The starting design was a 70-residue minibinder set against the side tail fibre protein (Stf, repeat 2) of bacteriophage lambda. All structures and effects on binding described here were computed, and none has been tested by experiment.

Target sequence: MAQATIGISADQVTASTSTAAFRLGTIGGYDSPTLGYQEFVYGQANGTITGAGYGVVELTGFDFIMATVTQTAPGTAGYGTRFGAAQAAMADNEYGWFQIYGKGSIRTLASAAKGTRLNSTATGGALDDDGTASSEAITGIVLLTATGGTAATNADAVFSYPSVAETL

Starting binder sequence: DWTILSEIENFEGLRITLYRDKDGNIRVEIVDKDGKSHIFDKKAGIPVKDYDTKDYIVRIRPYSAEVQVN

Here is the predicted structure of the unmutated complex.
């Protein structure tokens, strides 16, 4: 009994290209055999994005920049702005998919705990649960595993249309 | 108006197209070997819609679908 899946492909999810393959802001769906149904938004990198799992925020267009306390602040991205996770390293102005729904990975600083409120940090693309003053809370992401060690790392997470929330 | 999200030109002789409209409704169109069109819809706001028919099993999600030939 043969089965087809229709949506974006596994190769497209991790692709980073110098020309747009889709209209910016397009939402694509992917049925991962290991992680289940995922959704991604198609956008353009604003600056370099270091790698898969790095957190990004949407600017006024469908440009996405690695999230830091500077980029999540009111006046830049700000409250209510879409947050997502890169699926590959991207050079400035490259095009790719950013995860917004389903199981995936998110960069965190060391010792972030499962089930805690996450916030932006000074480290590009990485979140923490430390409540840093003048950072922004990020809603819609829950860690599935705690992180350990002394360095930033990718953690398993569930995305539910994350966004930038209140300043802490 | 429907926008094509994805298309498989030949899956076991079938052409399968995934459409989405501005309201978020999803349509799967299967064109069989005889050129006959079979349409399966999912309304916006419904996280999944399943069809189990004589010829096809179809599962439709907000931005993807699965089609199985019986």
């Amino acid at each position: 009994m043969a089965q087809a899946t229709i949506g974006i492909s596994a190769d497209q999810v991790t692709a980073s290209t110098s020309t747009a393959a889709f209209r910016l802001g397009t939402i694509g769906g992917y049925d991962s055999p290991t992680l289940g149904y995922q959704e991604f938004v198609y956008g353009q990198a604003n600056g370099t994005i270091t790698g898969a799992g790095y957190g990004v925020v949407e600017l006024t267009g469908f440009d996405f920049i690695m999230a830091t306390v500077t980029q999540t602040a009111p006046g830049t991205a700000g409250y209510g702005t879409r947050f997502g996770a890169a699926q590959a390293a991207m050079a400035d102005n490259e095009y790719g998919w950013f995860q917004i729904y389903g199981k995936g990975s998110i960069r965190t600083l060391a010792s972030a705990a499962k089930g805690t409120r996450l916030n932006s940090t000074a480290t590009g693309g990485a979140l923490d649960d430390d409540g840093t003053a003048s950072s922004e809370a990020i809603t819609g992401i829950v860690l599935l595993t705690a992180t350990g060690g002394t360095a930033a790392t990718n953690a398993d997470a569930v995305f539910s249309y994350p966004s930038v929330a209140e300043t802490l | 108006d429907w926008t094509i999200l994805s298309e498989i030109e030949n899956f076991e002789g079938l052409r399968i197209t995934l459409y989405r409209d501005k309201d978020g409704n999803i349509r799967v169109e299967i064109v069989d070997k005889d050129g006959k069109s079979h349409i399966f819809d999912k309304k916006a706001g419904i996280p999944v819609k399943d069809y189990d028919t004589k010829d096809y099993i179809v599962r439709i999600r907000p931005y993807s679908a699965e089609v199985q030939v019986n």

The binder's last strand paired with the target's N-terminal strand, with backbone hydrogen bonds from binder Ala65, Val67 and Val69 to target Ile6, Ala4 and Ala2. Binder Ile8, Ile16 and Leu18 gathered around target Ile6, and binder Phe11 covered target Ala2 to Ala4. Binder residues 61 to 64 met a second patch, which included target Gly29, Asp31 and Tyr37. This design was the first running best, and each candidate was made from the running best and compared with it.

The first candidate changed binder arginine 61 to histidine and serine 64 to proline. It ranked far lower, with no reliable placement on the target. Arg61 had formed a salt bridge with target Asp31, and Ser64 had hydrogen-bonded to the same residue. Histidine is mostly neutral and proline disrupts strands, so either could have been responsible.

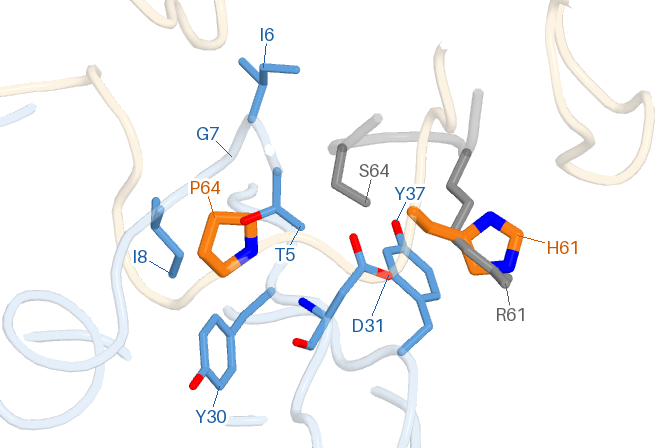
Arginine 61 to histidine and serine 64 to proline, overlaid on the earlier pose near target Asp31 and Tyr37, with old side chains gray, new ones orange and target residues blue. The close-ups each come from a single predicted structure, whose polar contacts are dashed; the description keeps to bonds found in a majority of the models.

Changing binder alanine 65 to aspartate greatly reduced predicted binding and left the pose uncertain. Ala65 had paired with the backbone of target Ile6, and a charge was probably costly in these nonpolar surroundings.

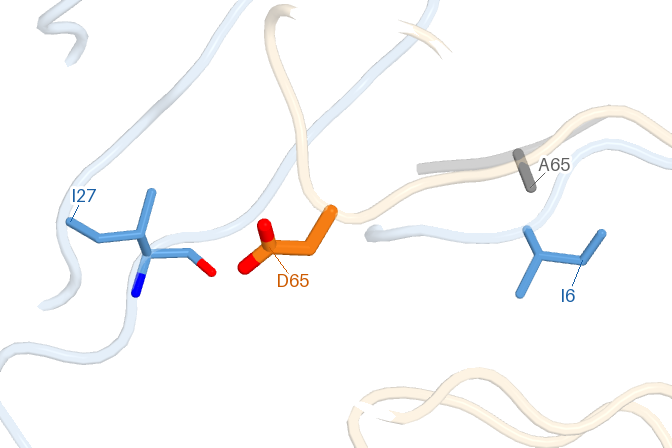
Alanine 65 to aspartate, overlaid on the earlier pose beside target Ile6 and Ile27.

With binder phenylalanine 11 changed to leucine, the modelled interaction became much weaker. No dependable pose emerged. The ring had lain across target Ala2, Gln3 and Ala4, a stretch that a smaller, branched side chain may cover poorly.

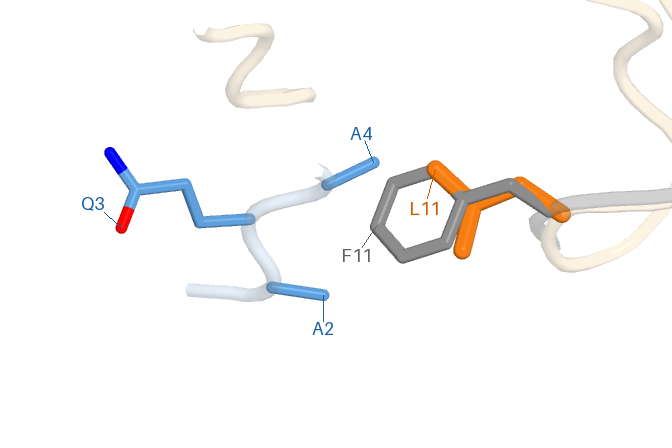
Phenylalanine 11 to leucine, overlaid on the earlier pose at target Ala2, Gln3 and Ala4.

Binder arginine 61 to methionine ranked far lower, and the model could not place it confidently. Methionine is long enough that it might rest on target Tyr37 as arginine had, but it has no charge to offer target Asp31.

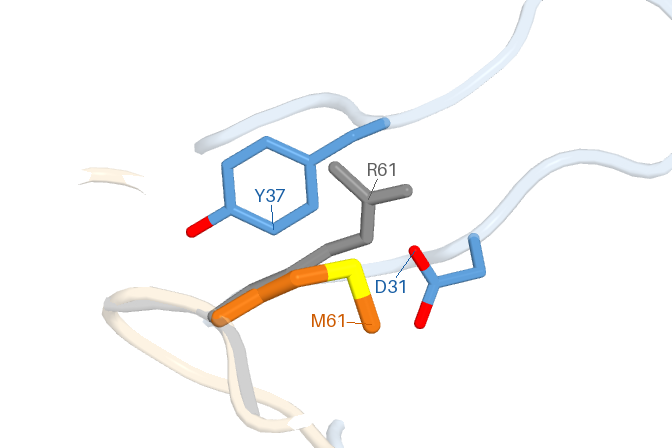
Arginine 61 to methionine, overlaid on the earlier pose with target Asp31 and Tyr37.

The next candidate combined binder arginine 61 to lysine with tyrosine 63 to phenylalanine, and was predicted to bind worse. Lys61 kept the salt bridge to target Asp31 and the contact with Tyr37. Phe63, like the tyrosine, rested against target Ile27 and Glu39 and kept its backbone hydrogen bonds. The contacts therefore did not explain the decline, and neither change could be singled out.

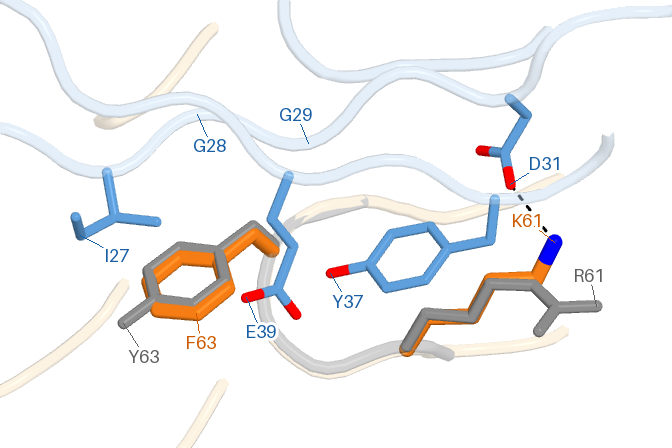
Arginine 61 to lysine and tyrosine 63 to phenylalanine, with target Ile27, Gly29, Asp31, Tyr37 and Glu39.

Predicted binding fell sharply when binder arginine 61 was changed to serine, and no convincing complex formed. Serine has neither the charge for target Asp31 nor the reach for Tyr37. Among the replacements here, only lysine had kept a defined pose, which suggested that positive charge mattered.

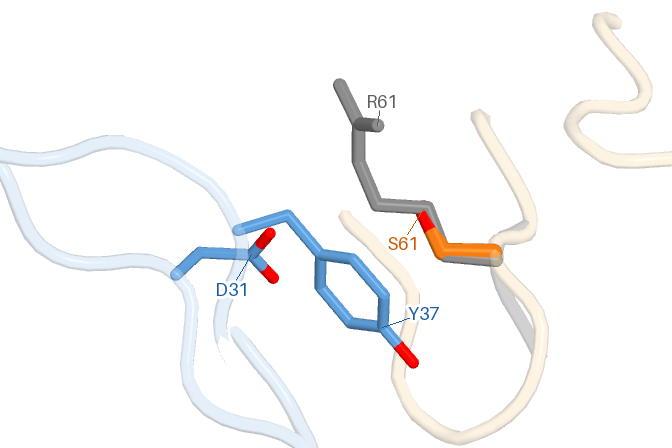
Arginine 61 to serine, overlaid on the earlier pose near target Asp31 and Tyr37.

Binder glutamate 66 to isoleucine improved predicted binding and gave a new running best. The glutamate had hydrogen-bonded to target Gln3 but sat close to the like charge of target Asp31. Isoleucine lay against both residues. Relief of the repulsion, perhaps helped by isoleucine's preference for strands, apparently outweighed the lost hydrogen bond.

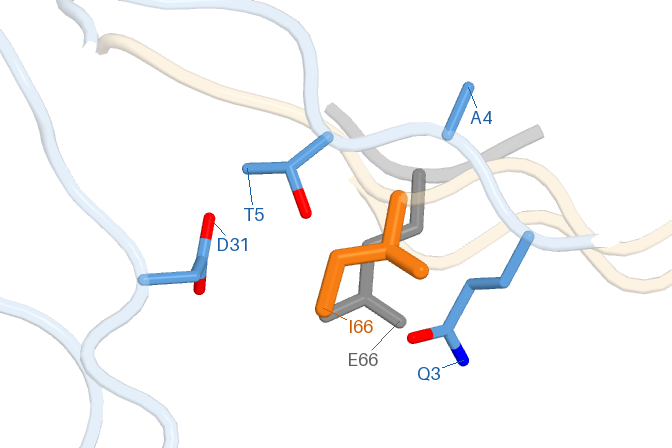
Glutamate 66 to isoleucine, with target Gln3, Thr5 and Asp31.

A candidate with binder phenylalanine 11 changed to tyrosine ranked lower. Tyr11 hydrogen-bonded to the backbone of target Ala2 and Gln3 and still covered Gln3 and Ala4, but both it and binder Glu12 stopped packing against Ala2. The new bonds seemingly did not repay that loss, or the cost of stripping water from a hydroxyl.

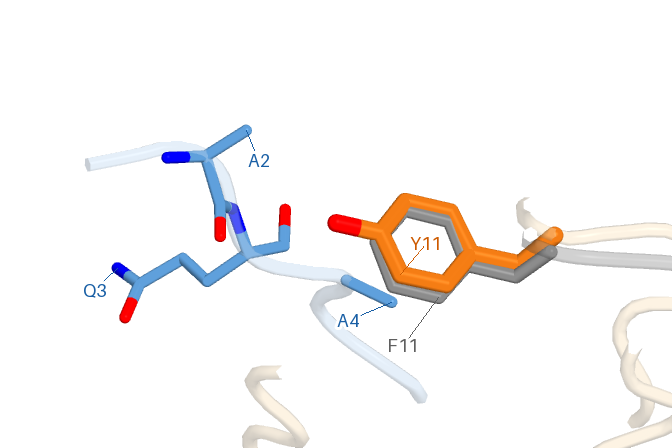
Phenylalanine 11 to tyrosine, beside target Ala2, Gln3 and Ala4.

After binder leucine 18 was changed to methionine, the design was predicted to bind far worse. Both side chains touched target Ile6, so the contacts offered no explanation. Flexible methionine may have filled the space less snugly.

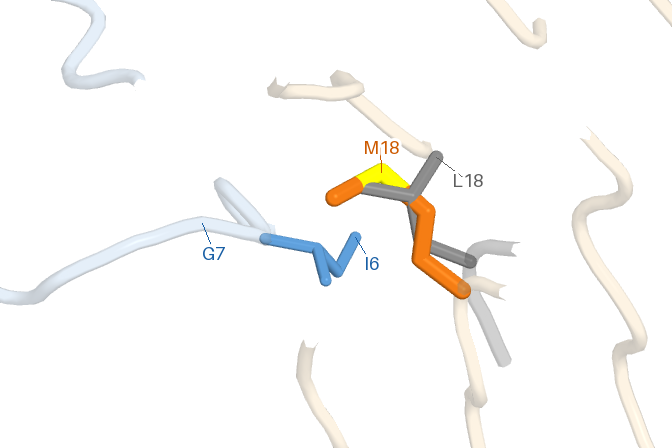
Leucine 18 to methionine, next to target Ile6 and Gly7.

Binder valine 67 to asparagine made the modelled interaction much weaker, with no trustworthy pose. Valine had paired with the backbone of target Ala4 and leaned on target Ile6. Asparagine is polar and a poorer strand former, so it plausibly undermined both roles.

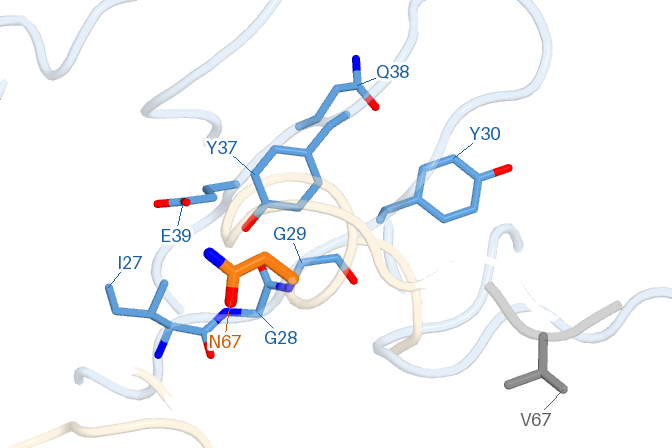
Valine 67 to asparagine, overlaid on the earlier pose with target residues including Ile27, Gly29 and Tyr37.

Changing binder asparagine 70 to lysine ranked higher, and it joined Ile66 in the running best. The asparagine had made no lasting contact, and the lysine only grazed target Met1. Nearby, binder Gln68 gained packing against target Gln3, so the benefit may have been indirect.

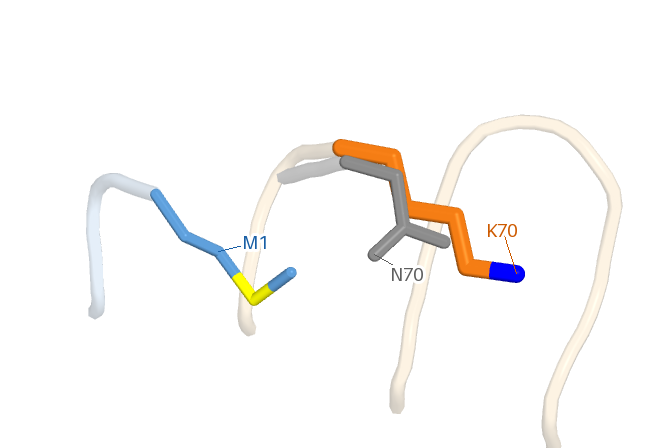
Asparagine 70 to lysine, near target Met1.

Predicted binding was greatly reduced by changing binder glutamine 68 to glutamate. The glutamine had rested on target Met1 and Gln3 and hydrogen-bonded to Gln3, whereas glutamate merely brushed Met1 to Gln3. The two are similar in shape, so the likely causes were the negative charge and the loss of a hydrogen-bond donor.

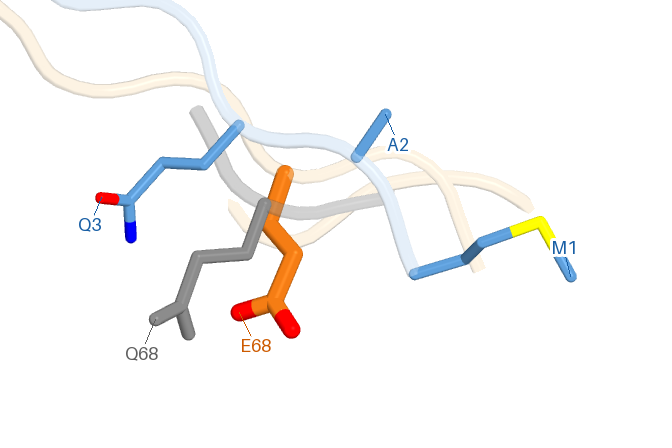
Glutamine 68 to glutamate, with target Met1, Ala2 and Gln3.

Binder glutamate 9 to proline, together with glutamine 68 to tryptophan, strengthened the modelled interaction, and both were carried forward. Position 9 had no persistent target contact before or after. Trp68 kept the glutamine's contacts with target Met1 and Gln3, including the hydrogen bond. Elsewhere, binder Tyr63 gained contact with target Gly28, while binder Glu12 lost target Ala2. A broader ring or a stiffer loop could each have helped, and their shares could not be separated.

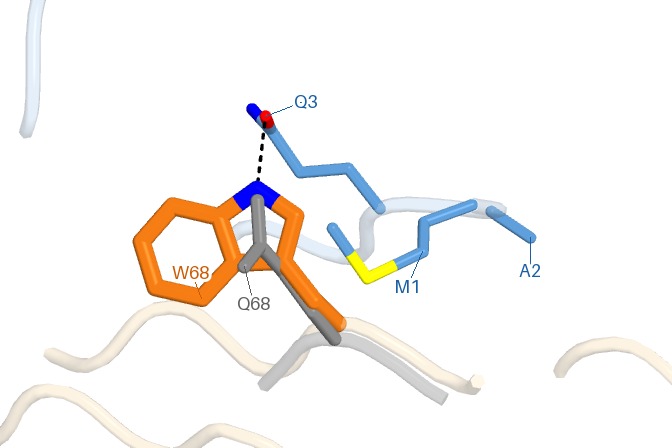
Glutamine 68 to tryptophan, against target Met1, Ala2 and Gln3.

With binder tryptophan 68 changed to leucine, the candidate ranked lower. Leucine still touched target Met1 and Gln3 but could not hydrogen-bond to Gln3, and a contact between binder Ile57 and target Met1 disappeared. Nonpolar contact alone appeared insufficient to match tryptophan.

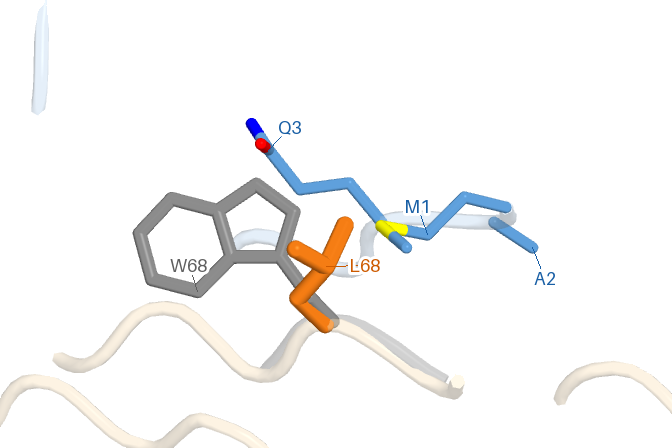
Tryptophan 68 to leucine, beside target Met1, Ala2 and Gln3.

Binder tryptophan 68 to arginine was also predicted to bind worse. Arginine lay against target Gln3 without hydrogen-bonding to it, and both Arg68 and binder Ile57 lost touch with target Met1. Tryptophan's advantage probably came from combining a broad nonpolar face with a well-placed donor.

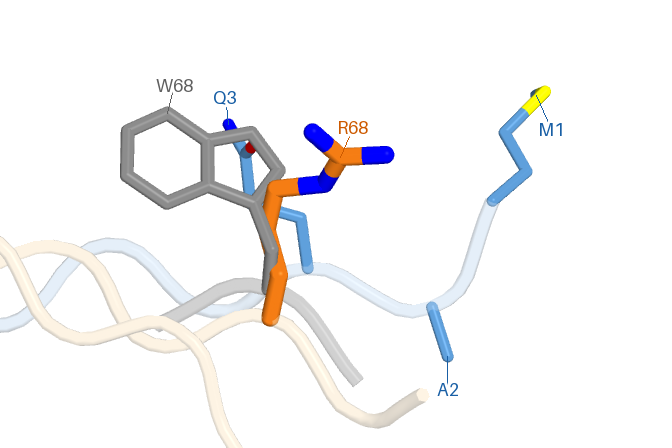
Tryptophan 68 to arginine, with target Met1, Ala2 and Gln3.

Pairing binder phenylalanine 11 to isoleucine with leucine 18 to isoleucine ranked far lower and gave no settled pose. The original residues had covered target Ala2 to Ala4 and Ile6, respectively. Isoleucine's shape may have suited neither site, though either change alone might account for the result.

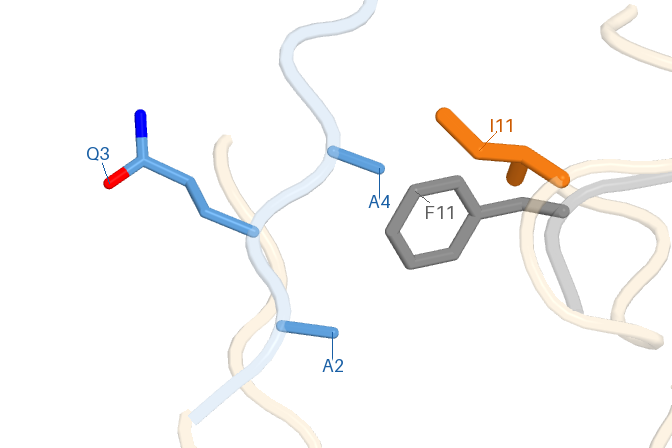
Phenylalanine 11 to isoleucine, overlaid on the earlier pose at target Ala2, Gln3 and Ala4.

The modelled interaction became far weaker when binder leucine 18 was changed to tryptophan, and the binder's placement was uncertain. The large ring probably crowded the space where leucine had met target Ile6. Alongside the methionine result, this pointed to a need for a particular shape as well as hydrophobicity.

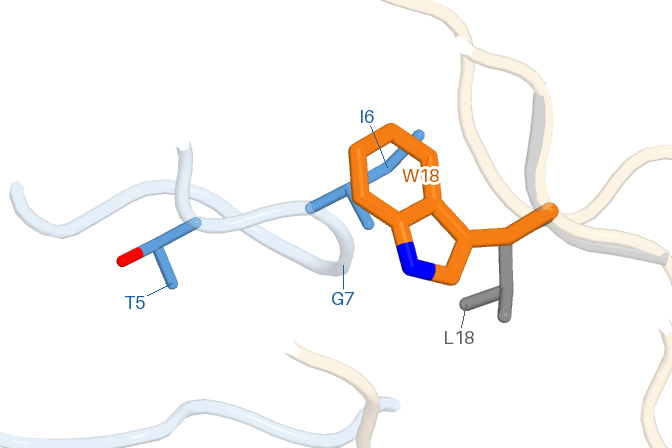
Leucine 18 to tryptophan, overlaid on the earlier pose near target Thr5, Ile6 and Gly7.

The best design overall carried glutamate 9 to proline, glutamate 66 to isoleucine, glutamine 68 to tryptophan and asparagine 70 to lysine. It ranked far higher than the start, and its interface was predicted with confidence.

Final binder sequence: DWTILSEIPNFEGLRITLYRDKDGNIRVEIVDKDGKSHIFDKKAGIPVKDYDTKDYIVRIRPYSAIVWVK

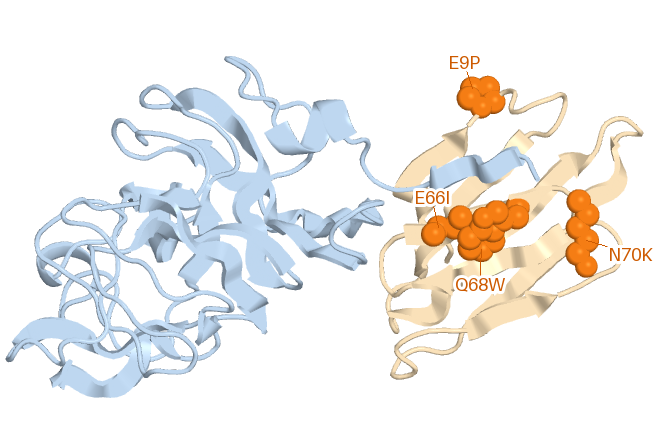
The final complex, with the target pale blue, the binder pale orange and side chains that differ from the start shown as orange spheres.

For this target, the predictions favored a binder strand paired with target Ala2 to Ile6, with small, nonpolar Ala65 and Val67 along it. They favored binder Leu18, alongside Ile8 and Ile16, around target Ile6, and a plain phenylalanine ring at binder position 11 over target Ala2 to Ala4. At the second patch, the preferred arrangement kept binder Arg61 against target Asp31 and Tyr37, with binder Tyr63 and Ser64 beside it and uncharged Ile66 nearby. At the target's N-terminus, binder Trp68 was preferred for covering Met1 while hydrogen-bonding to Gln3, and Lys70 helped despite little direct contact. The predictions argued against acidic side chains at binder positions 65, 66 and 68, asparagine at 67, loss of the positive charge at 61, and reshaping the side chains at 11 and 18.